# Sequence changes in a minibinder against Maturase K

The target is Maturase K from Bacilli, possibly a single domain of it: MNTDNNIFQLPAEIDLLFDNKKLDVLIYLVTMYHLAVNFRKRRFSLEQLLYYYSIIYFESHEINSPLIYKYLRDKKRVNEIMIYLENLHFIQIHGDIFTPINKLKISVTQRGIGAIDALESDSVEMYLNKIFIIIRDYPYETMSTRFNHLLYEGEF

The starting binder has 63 residues: GESIFEIFEKKYLPDANEEEEEIAELAFEFFSLVSGDDIDEDDLEDLLAFFLFFYRLFYKNNQ

Predicted complex (target, then binder):
Amino acid sequence: MNTDNNIFQLPAEIDLLFDNKKLDVLIYLVTMYHLAVNFRKRRFSLEQLLYYYSIIYFESHEINSPLIYKYLRDKKRVNEIMIYLENLHFIQIHGDIFTPINKLKISVTQRGIGAIDALESDSVEMYLNKIFIIIRDYPYETMSTRFNHLLYEGEF
Amino acid sequence: GESIFEIFEKKYLPDANEEEEEIAELAFEFFSLVSGDDIDEDDLEDLLAFFLFFYRLFYKNNQ
């Protein structure tokens, strides 16, 4: 029985947002943009991207275990999002069809960087700055052991 | 005819205040970036998801 959650608020918003692959594409693209442009990372692991997705999507610096289980373990969905980004020419996937997904490396392209840079309105800058602050203050490197434990061993 | 953005606003935000309009425009900019060329009425629920995502992000402190 779901007794202590705000069921009307959280499930409705979660169902709408989780079933939107284009929103996922946006969140991953902006994350990779910052990692490349502002944090000087050339290549990203899937775990790193999943971590940032989870804290950005939920606007929380705490790892949310139930939503990690529902969404981040769906490797087919994550792969479809990465292929979508590759088809837009915004990312490059480093590996081949035999490379395990958790060993793939991903980079953002100049076309991906340029697409974000072309959006120069004040509102876009405010959003980009909010994401920059999250990545700066909660880097994957400080959280990786806890996050990877939840991602792969799953005590929900 | 009406643009897709105008149809979205009439359907989901008919009485939007200035702040909601700014969020709607922000949502449409990013939605257009990731959607490519062919945005139609079948995409409006996805655009609503973008609006709700940005609205929550900018107005979380109003609770």

The site combines nonpolar target residues, including Leu23, Leu26, Leu119 and Val124, with Tyr127 and the polar Asn20, Lys22 and Glu59. Binder helices 2 and 3 lie against it. All structures, and all verdicts on whether binding rises, falls or holds, are computed rather than measured.

Each trial mutates the parent, the best binder so far. Three-letter names refer to the target unless marked as the binder's.

## Trial 1

Problem: Binder Leu33, on helix 2, rests against Phe90, Ala115, Ile116 and Leu119. What does leucine 33 to glutamate do?

Solution: Predicted binding is far weaker. Glutamate keeps only Ala115 and Leu119, and its charge probably suits this nonpolar patch poorly.

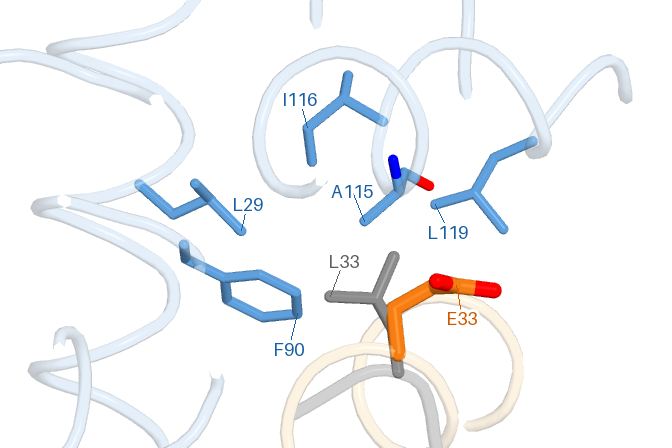
Leucine 33 (gray) to glutamate (orange), with target Phe90, Ala115, Ile116 and Leu119 (blue). These views use one predicted model apiece and draw its polar contacts as dashes; the discussion ignores those that don't recur across predictions.

## Trial 2

Problem: Binder Glu29, on helix 2, hydrogen-bonds to Ser121. How does glutamate 29 to isoleucine fare?

Solution: It is a far poorer predicted binder, with no reliable placement on the target. Isoleucine cannot make that bond, but the cause remains uncertain.

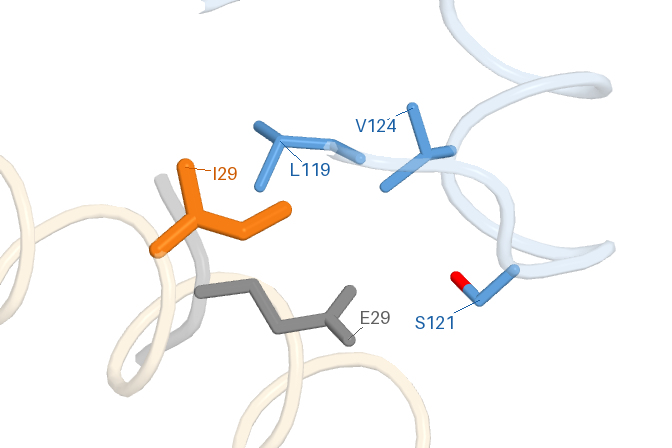
Glutamate 29 to isoleucine, overlaid on the parent's pose, with target Leu119, Ser121 and Val124.

## Trial 3

Problem: Binder Leu33 fills its nonpolar patch and binder Arg56 pairs with Glu13, while positions 22 and 52 graze Ser123 and Leu16. What follows from glutamate 22 to isoleucine, leucine 33 to tyrosine, leucine 52 to tyrosine and arginine 56 to glutamine?

Solution: The set is predicted to impair binding severely, and no dependable complex emerges. Crowding at 33 or losing the charge at 56 could contribute.

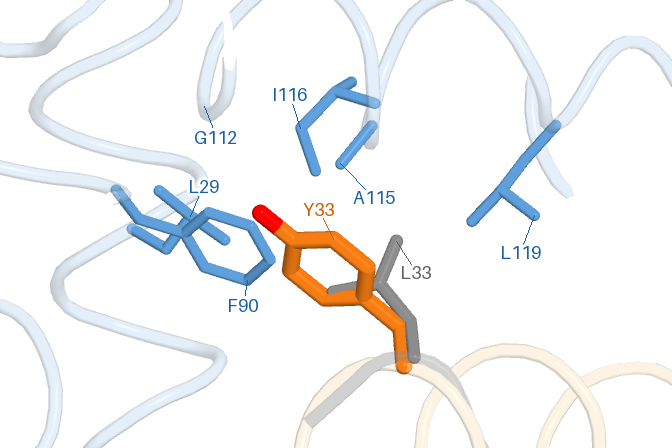
Leucine 33 to tyrosine, overlaid on the parent's pose, with target Phe90, Ala115 and Ile116.

## Trial 4

Problem: Binder Asp46 hydrogen-bonds to Asn20, binder Phe54 touches Leu26 and Tyr127, and binder Leu57 touches Glu59, Tyr127 and Lys130. What about aspartate 46 to histidine, phenylalanine 54 to tryptophan and leucine 57 to lysine, plus leucine 33 to methionine?

Solution: Predicted binding is much weaker. Lysine bonds to Glu59 and the Ile56 backbone but leaves Tyr127 and Lys130. Histidine loses the Asn20 hydrogen bonds, methionine loses Phe90, and tryptophan keeps the old partners. The losses may outweigh the new bonds.

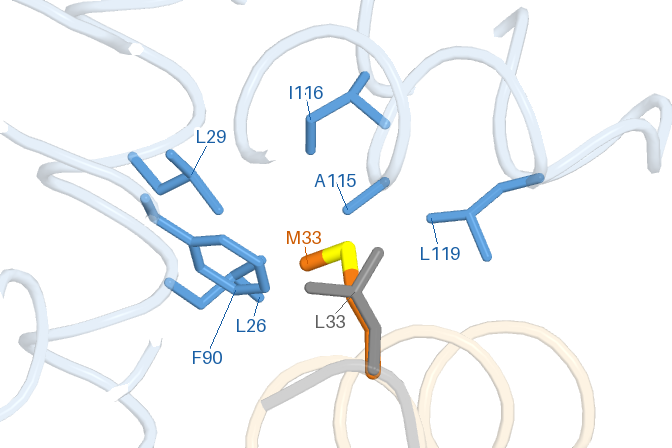
Leucine 33 to methionine, with target Phe90, Ala115, Ile116 and Leu119.

## Trial 5

Problem: Binder Val34 touches Val25, Leu26 and Tyr84; binder Phe58 touches Met126, Tyr127 and Lys130. How do valine 34 to tryptophan and phenylalanine 58 to isoleucine fare with leucine 33 to methionine and leucine 57 to arginine?

Solution: The result is a poorer predicted binder, and it sits differently. Arginine gains a salt bridge to Asp15, but tryptophan loses Leu26 and Tyr84, and isoleucine hardly reaches the target. Added polar bonds apparently cannot offset the disturbed packing.

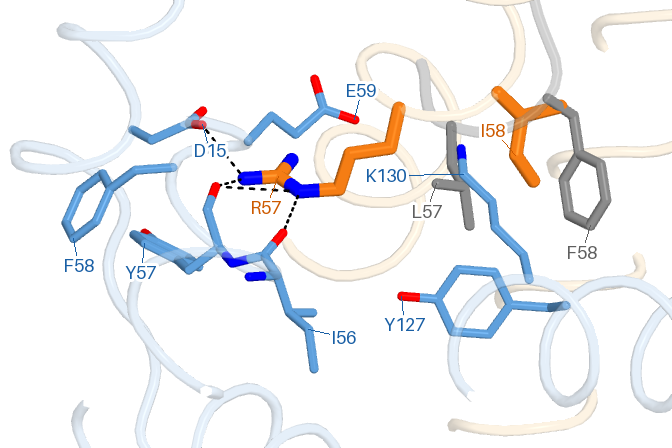
Leucine 57 to arginine and phenylalanine 58 to isoleucine, with target Asp15, Glu59, Tyr127 and Lys130.

## Trial 6

Problem: On helix 3, position 49 meets Asn20, 54 meets Leu26 and Tyr127, 56 pairs with Glu13, and 60 brushes Glu59. What comes of alanine 49 to threonine, phenylalanine 54 to valine, arginine 56 to valine and lysine 60 to threonine?

Solution: Predicted binding is far weaker, with no trustworthy pose. Removing both an aromatic ring and a salt bridge is a plausible cause.

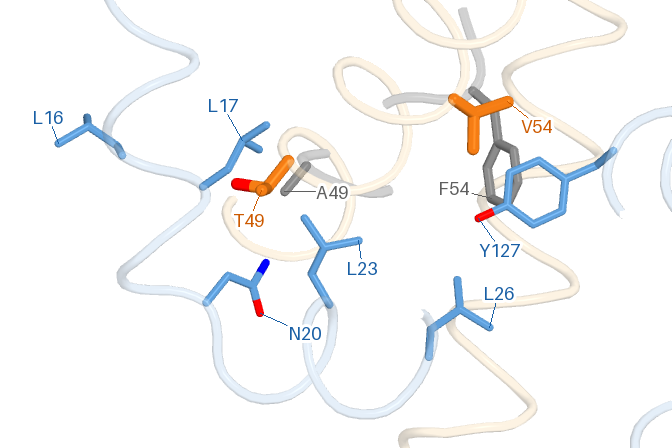
Alanine 49 to threonine and phenylalanine 54 to valine, with target Asn20, Leu26 and Tyr127.

## Trial 7

Problem: Binder Phe30, on helix 2, sits among Leu26, Leu119, Val124 and Tyr127. What does phenylalanine 30 to valine do?

Solution: It is predicted to impair binding. Valine retains only Leu26 and is probably too short to span the pocket.

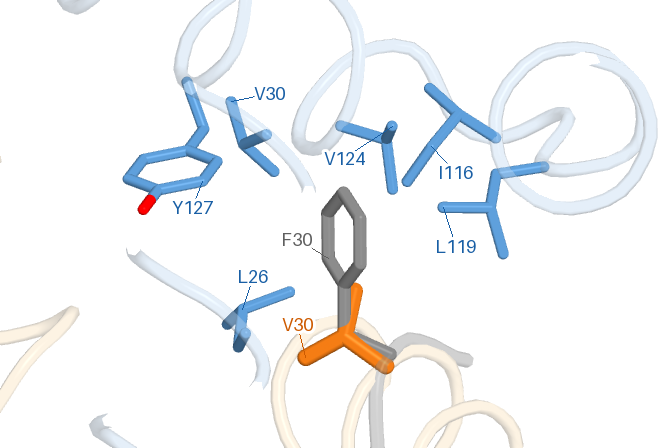
Phenylalanine 30 to valine, with target Leu26, Leu119, Val124 and Tyr127.

## Trial 8

Problem: Binder Leu52, on helix 3, only grazes Leu16. What about leucine 52 to glutamine?

Solution: Predicted binding is stronger, and this becomes the parent. Glutamine also just grazes Leu16. Binder Arg56 gains a hydrogen bond to the Tyr57 backbone while binder Asp46 loses one to Asn20, so the contacts offer no clear explanation.

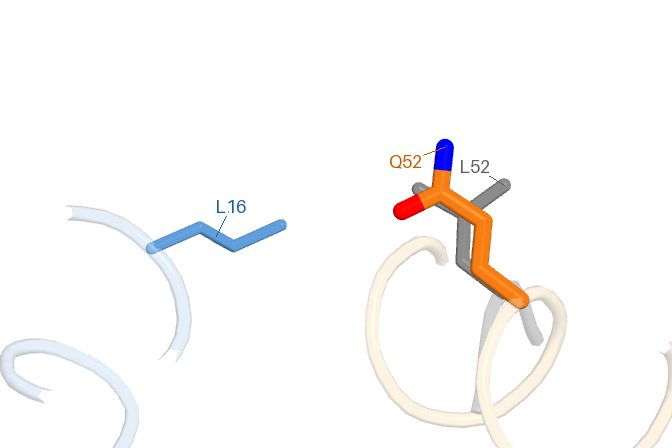
Leucine 52 to glutamine, with target Leu16.

## Trial 9

Problem: Binder Phe30 still occupies its pocket beside Leu26 and Tyr127. How does phenylalanine 30 to methionine fare?

Solution: It is a better predicted binder and is carried forward. Methionine keeps all of phenylalanine's partners, and binder Leu26 now reaches Tyr127. A long, flexible chain may fit more comfortably than a ring while supplying the reach valine lacks.

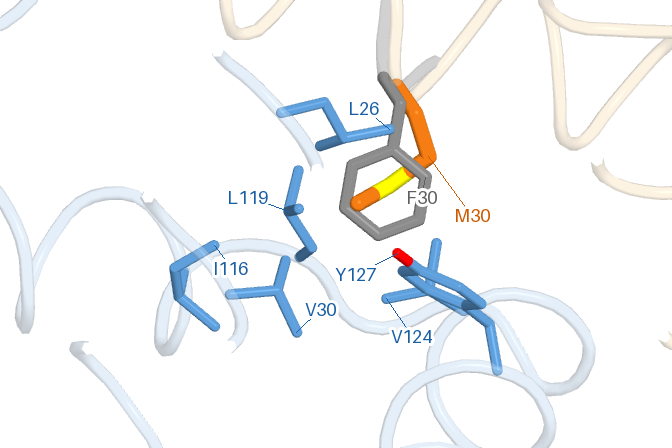
Phenylalanine 30 to methionine, with target Leu26, Leu119, Val124 and Tyr127.

## Trial 10

Problem: Binder position 29 contacts Ser121 and Val124, 46 skims Asn20 and Lys22, 48 has no steady partner, and 53 touches Leu23, Ile27, Ile56, Tyr57 and Tyr127. What follows from glutamate 29 to isoleucine, aspartate 46 to glutamate, leucine 48 to tyrosine and phenylalanine 53 to tyrosine?

Solution: Together they are predicted to improve binding, and all enter the parent. Binder Tyr53 loses Ile56 but hydrogen-bonds to Tyr127, binder Ile29 lies against Leu119 and Val124, and binder Glu46 makes a backbone hydrogen bond with Asn20. Any of these could help. Isoleucine 29 alone was harmful in trial 2, so its effect seems to depend on context.

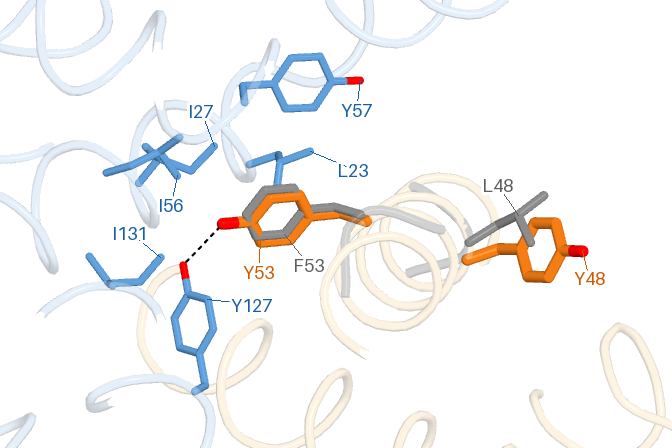
Phenylalanine 53 to tyrosine and leucine 48 to tyrosine, with target Leu23, Ile27, Tyr57 and Tyr127.

## Trial 11

Problem: Binder Ala49 now lightly touches Asn20 and Leu23. What does alanine 49 to glycine do?

Solution: Predicted binding is about the same, so the parent stays. Glycine keeps the same faint contacts, suggesting that the methyl group adds little.

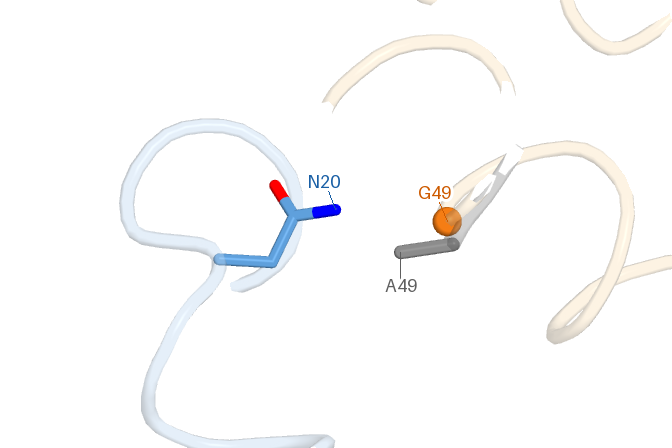
Alanine 49 to glycine, with target Asn20.

## Trial 12

Problem: Binder position 29 touches Leu119 and Val124; 35 bonds to Lys22 and Tyr84; 50 covers Lys22, Leu23 and Leu26; and 57 meets Tyr127 and Lys130. What about isoleucine 29 to glutamine, serine 35 to glutamine, phenylalanine 50 to glutamine and leucine 57 to tyrosine?

Solution: Predicted binding is weaker. Position 29 trades its packing for a Ser121 hydrogen bond, 35 keeps its bonds, 50 retains only Leu23, and tyrosine turns to Ile56, Glu59 and Ile131. Lost nonpolar packing is a likely cost.

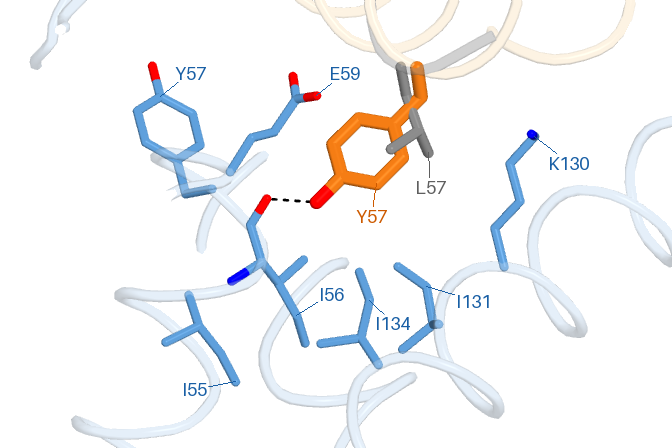
Leucine 57 to tyrosine, with target Ile56, Glu59 and Ile131.

## Trial 13

Problem: Binder Ser35 hydrogen-bonds to Lys22 and, through its backbone, to Tyr84. How does serine 35 to alanine fare?

Solution: Predicted binding is essentially unchanged, and serine stays. Both bonds disappear, so they seem dispensable. Lys22 switches its salt bridge from binder Asp43 to binder Glu46.

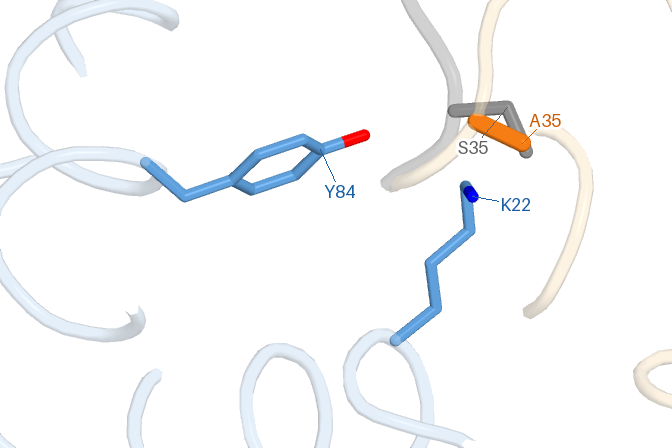
Serine 35 to alanine, with target Lys22 and Tyr84.

## Trial 14

Problem: Binder Leu57 leans on Tyr127 and Lys130. What does leucine 57 to methionine do?

Solution: It is a comparable predicted binder and is not adopted. Methionine keeps both partners and adds Ile131, apparently serving the same nonpolar role.

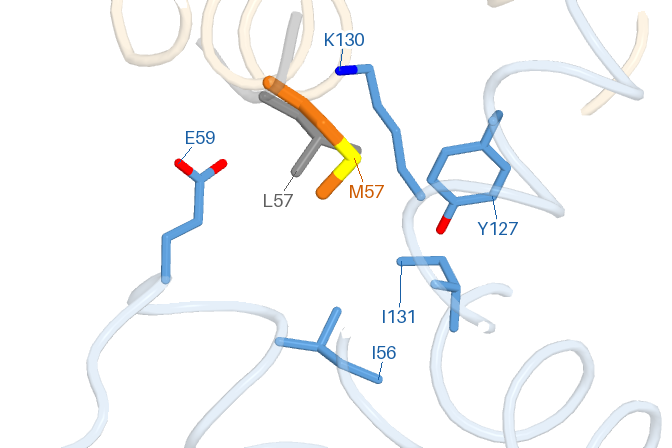
Leucine 57 to methionine, with target Tyr127, Lys130 and Ile131.

## Trial 15

Problem: Binder positions 2, in a loop, and 52 lack steady partners, 49 skims the target, and 57 meets Tyr127 and Lys130. What comes of glutamate 2 to leucine, alanine 49 to glycine, glutamine 52 to isoleucine and leucine 57 to methionine?

Solution: They are predicted to impair binding greatly, leaving no reliable pose. The mutations at 49 and 57 were each neutral alone, so suspicion falls on the new nonpolar residues at 2 and 52, or on the combination.

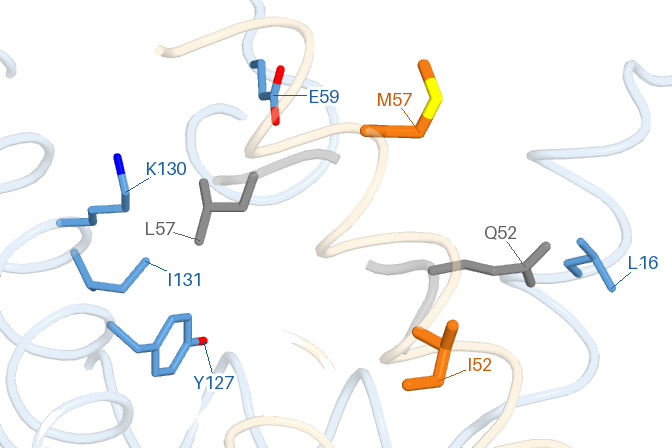
Leucine 57 to methionine and glutamine 52 to isoleucine, overlaid on the parent's pose, with target Leu16, Tyr127 and Lys130.

## Trial 16

Problem: Binder positions 29, 30 and 34 together cover Val25, Leu26, Leu119, Val124 and Tyr127; 57 meets Tyr127 and Lys130. What about isoleucine 29 to alanine, methionine 30 to valine, valine 34 to isoleucine and leucine 57 to asparagine?

Solution: This is a much poorer predicted binder. Isoleucine adds Lys22, but alanine scarcely reaches Leu119, valine keeps only Leu26, and asparagine swaps packing for a Lys130 hydrogen bond. The nonpolar surface is probably left underfilled, as in trial 7.

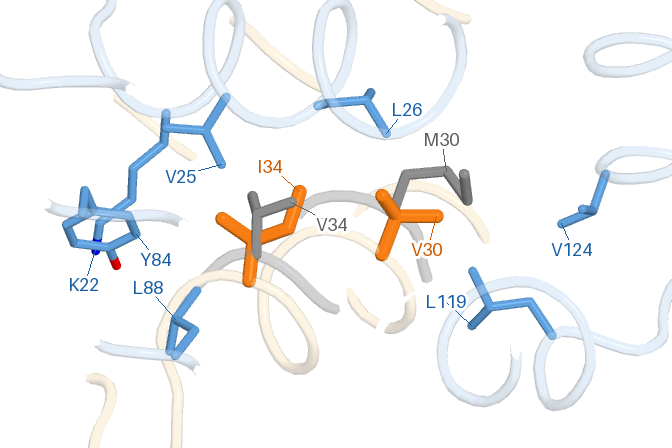
Valine 34 to isoleucine and methionine 30 to valine, with target Lys22, Val25, Leu26 and Leu119.

## What this target wants

The best design comes from trial 10 and also carries the mutations of trials 8 and 9. Its predicted binding is far stronger than the starting binder's: GESIFEIFEKKYLPDANEEEEEIAELAFIMFSLVSGDDIDEDDLEELYAFFQYFYRLFYKNNQ

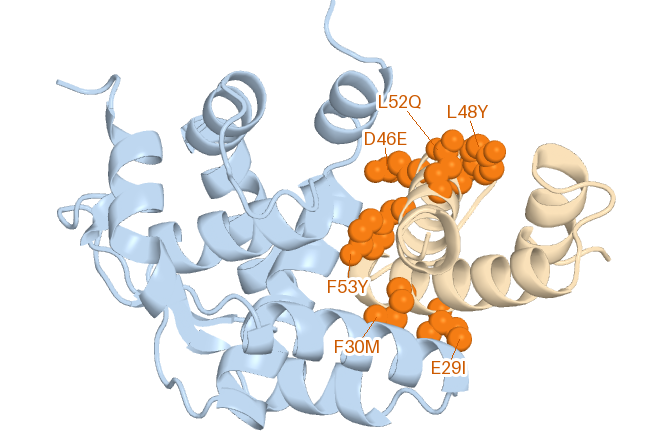
The final complex, with the target pale blue, the binder pale orange and side chains that differ from the start as orange spheres.

On binder helix 2, the predictions favor nonpolar side chains with enough reach: methionine at 30 and leucine at 33, accompanied by leucine 26, valine 34 and, in this context, isoleucine 29. On helix 3, they favor keeping aromatic rings at 50, 53, 54 and 58 over target Leu23, Leu26 and Tyr127, although these positions were only changed in combinations. Position 57 accepts leucine or methionine.

At the edge, the predictions prefer glutamine to leucine at 52 and tolerate a smaller residue at either 35 or 49. They disfavor charge at 33, a short side chain at 30, and combinations that give up nonpolar packing for extra polar bonds.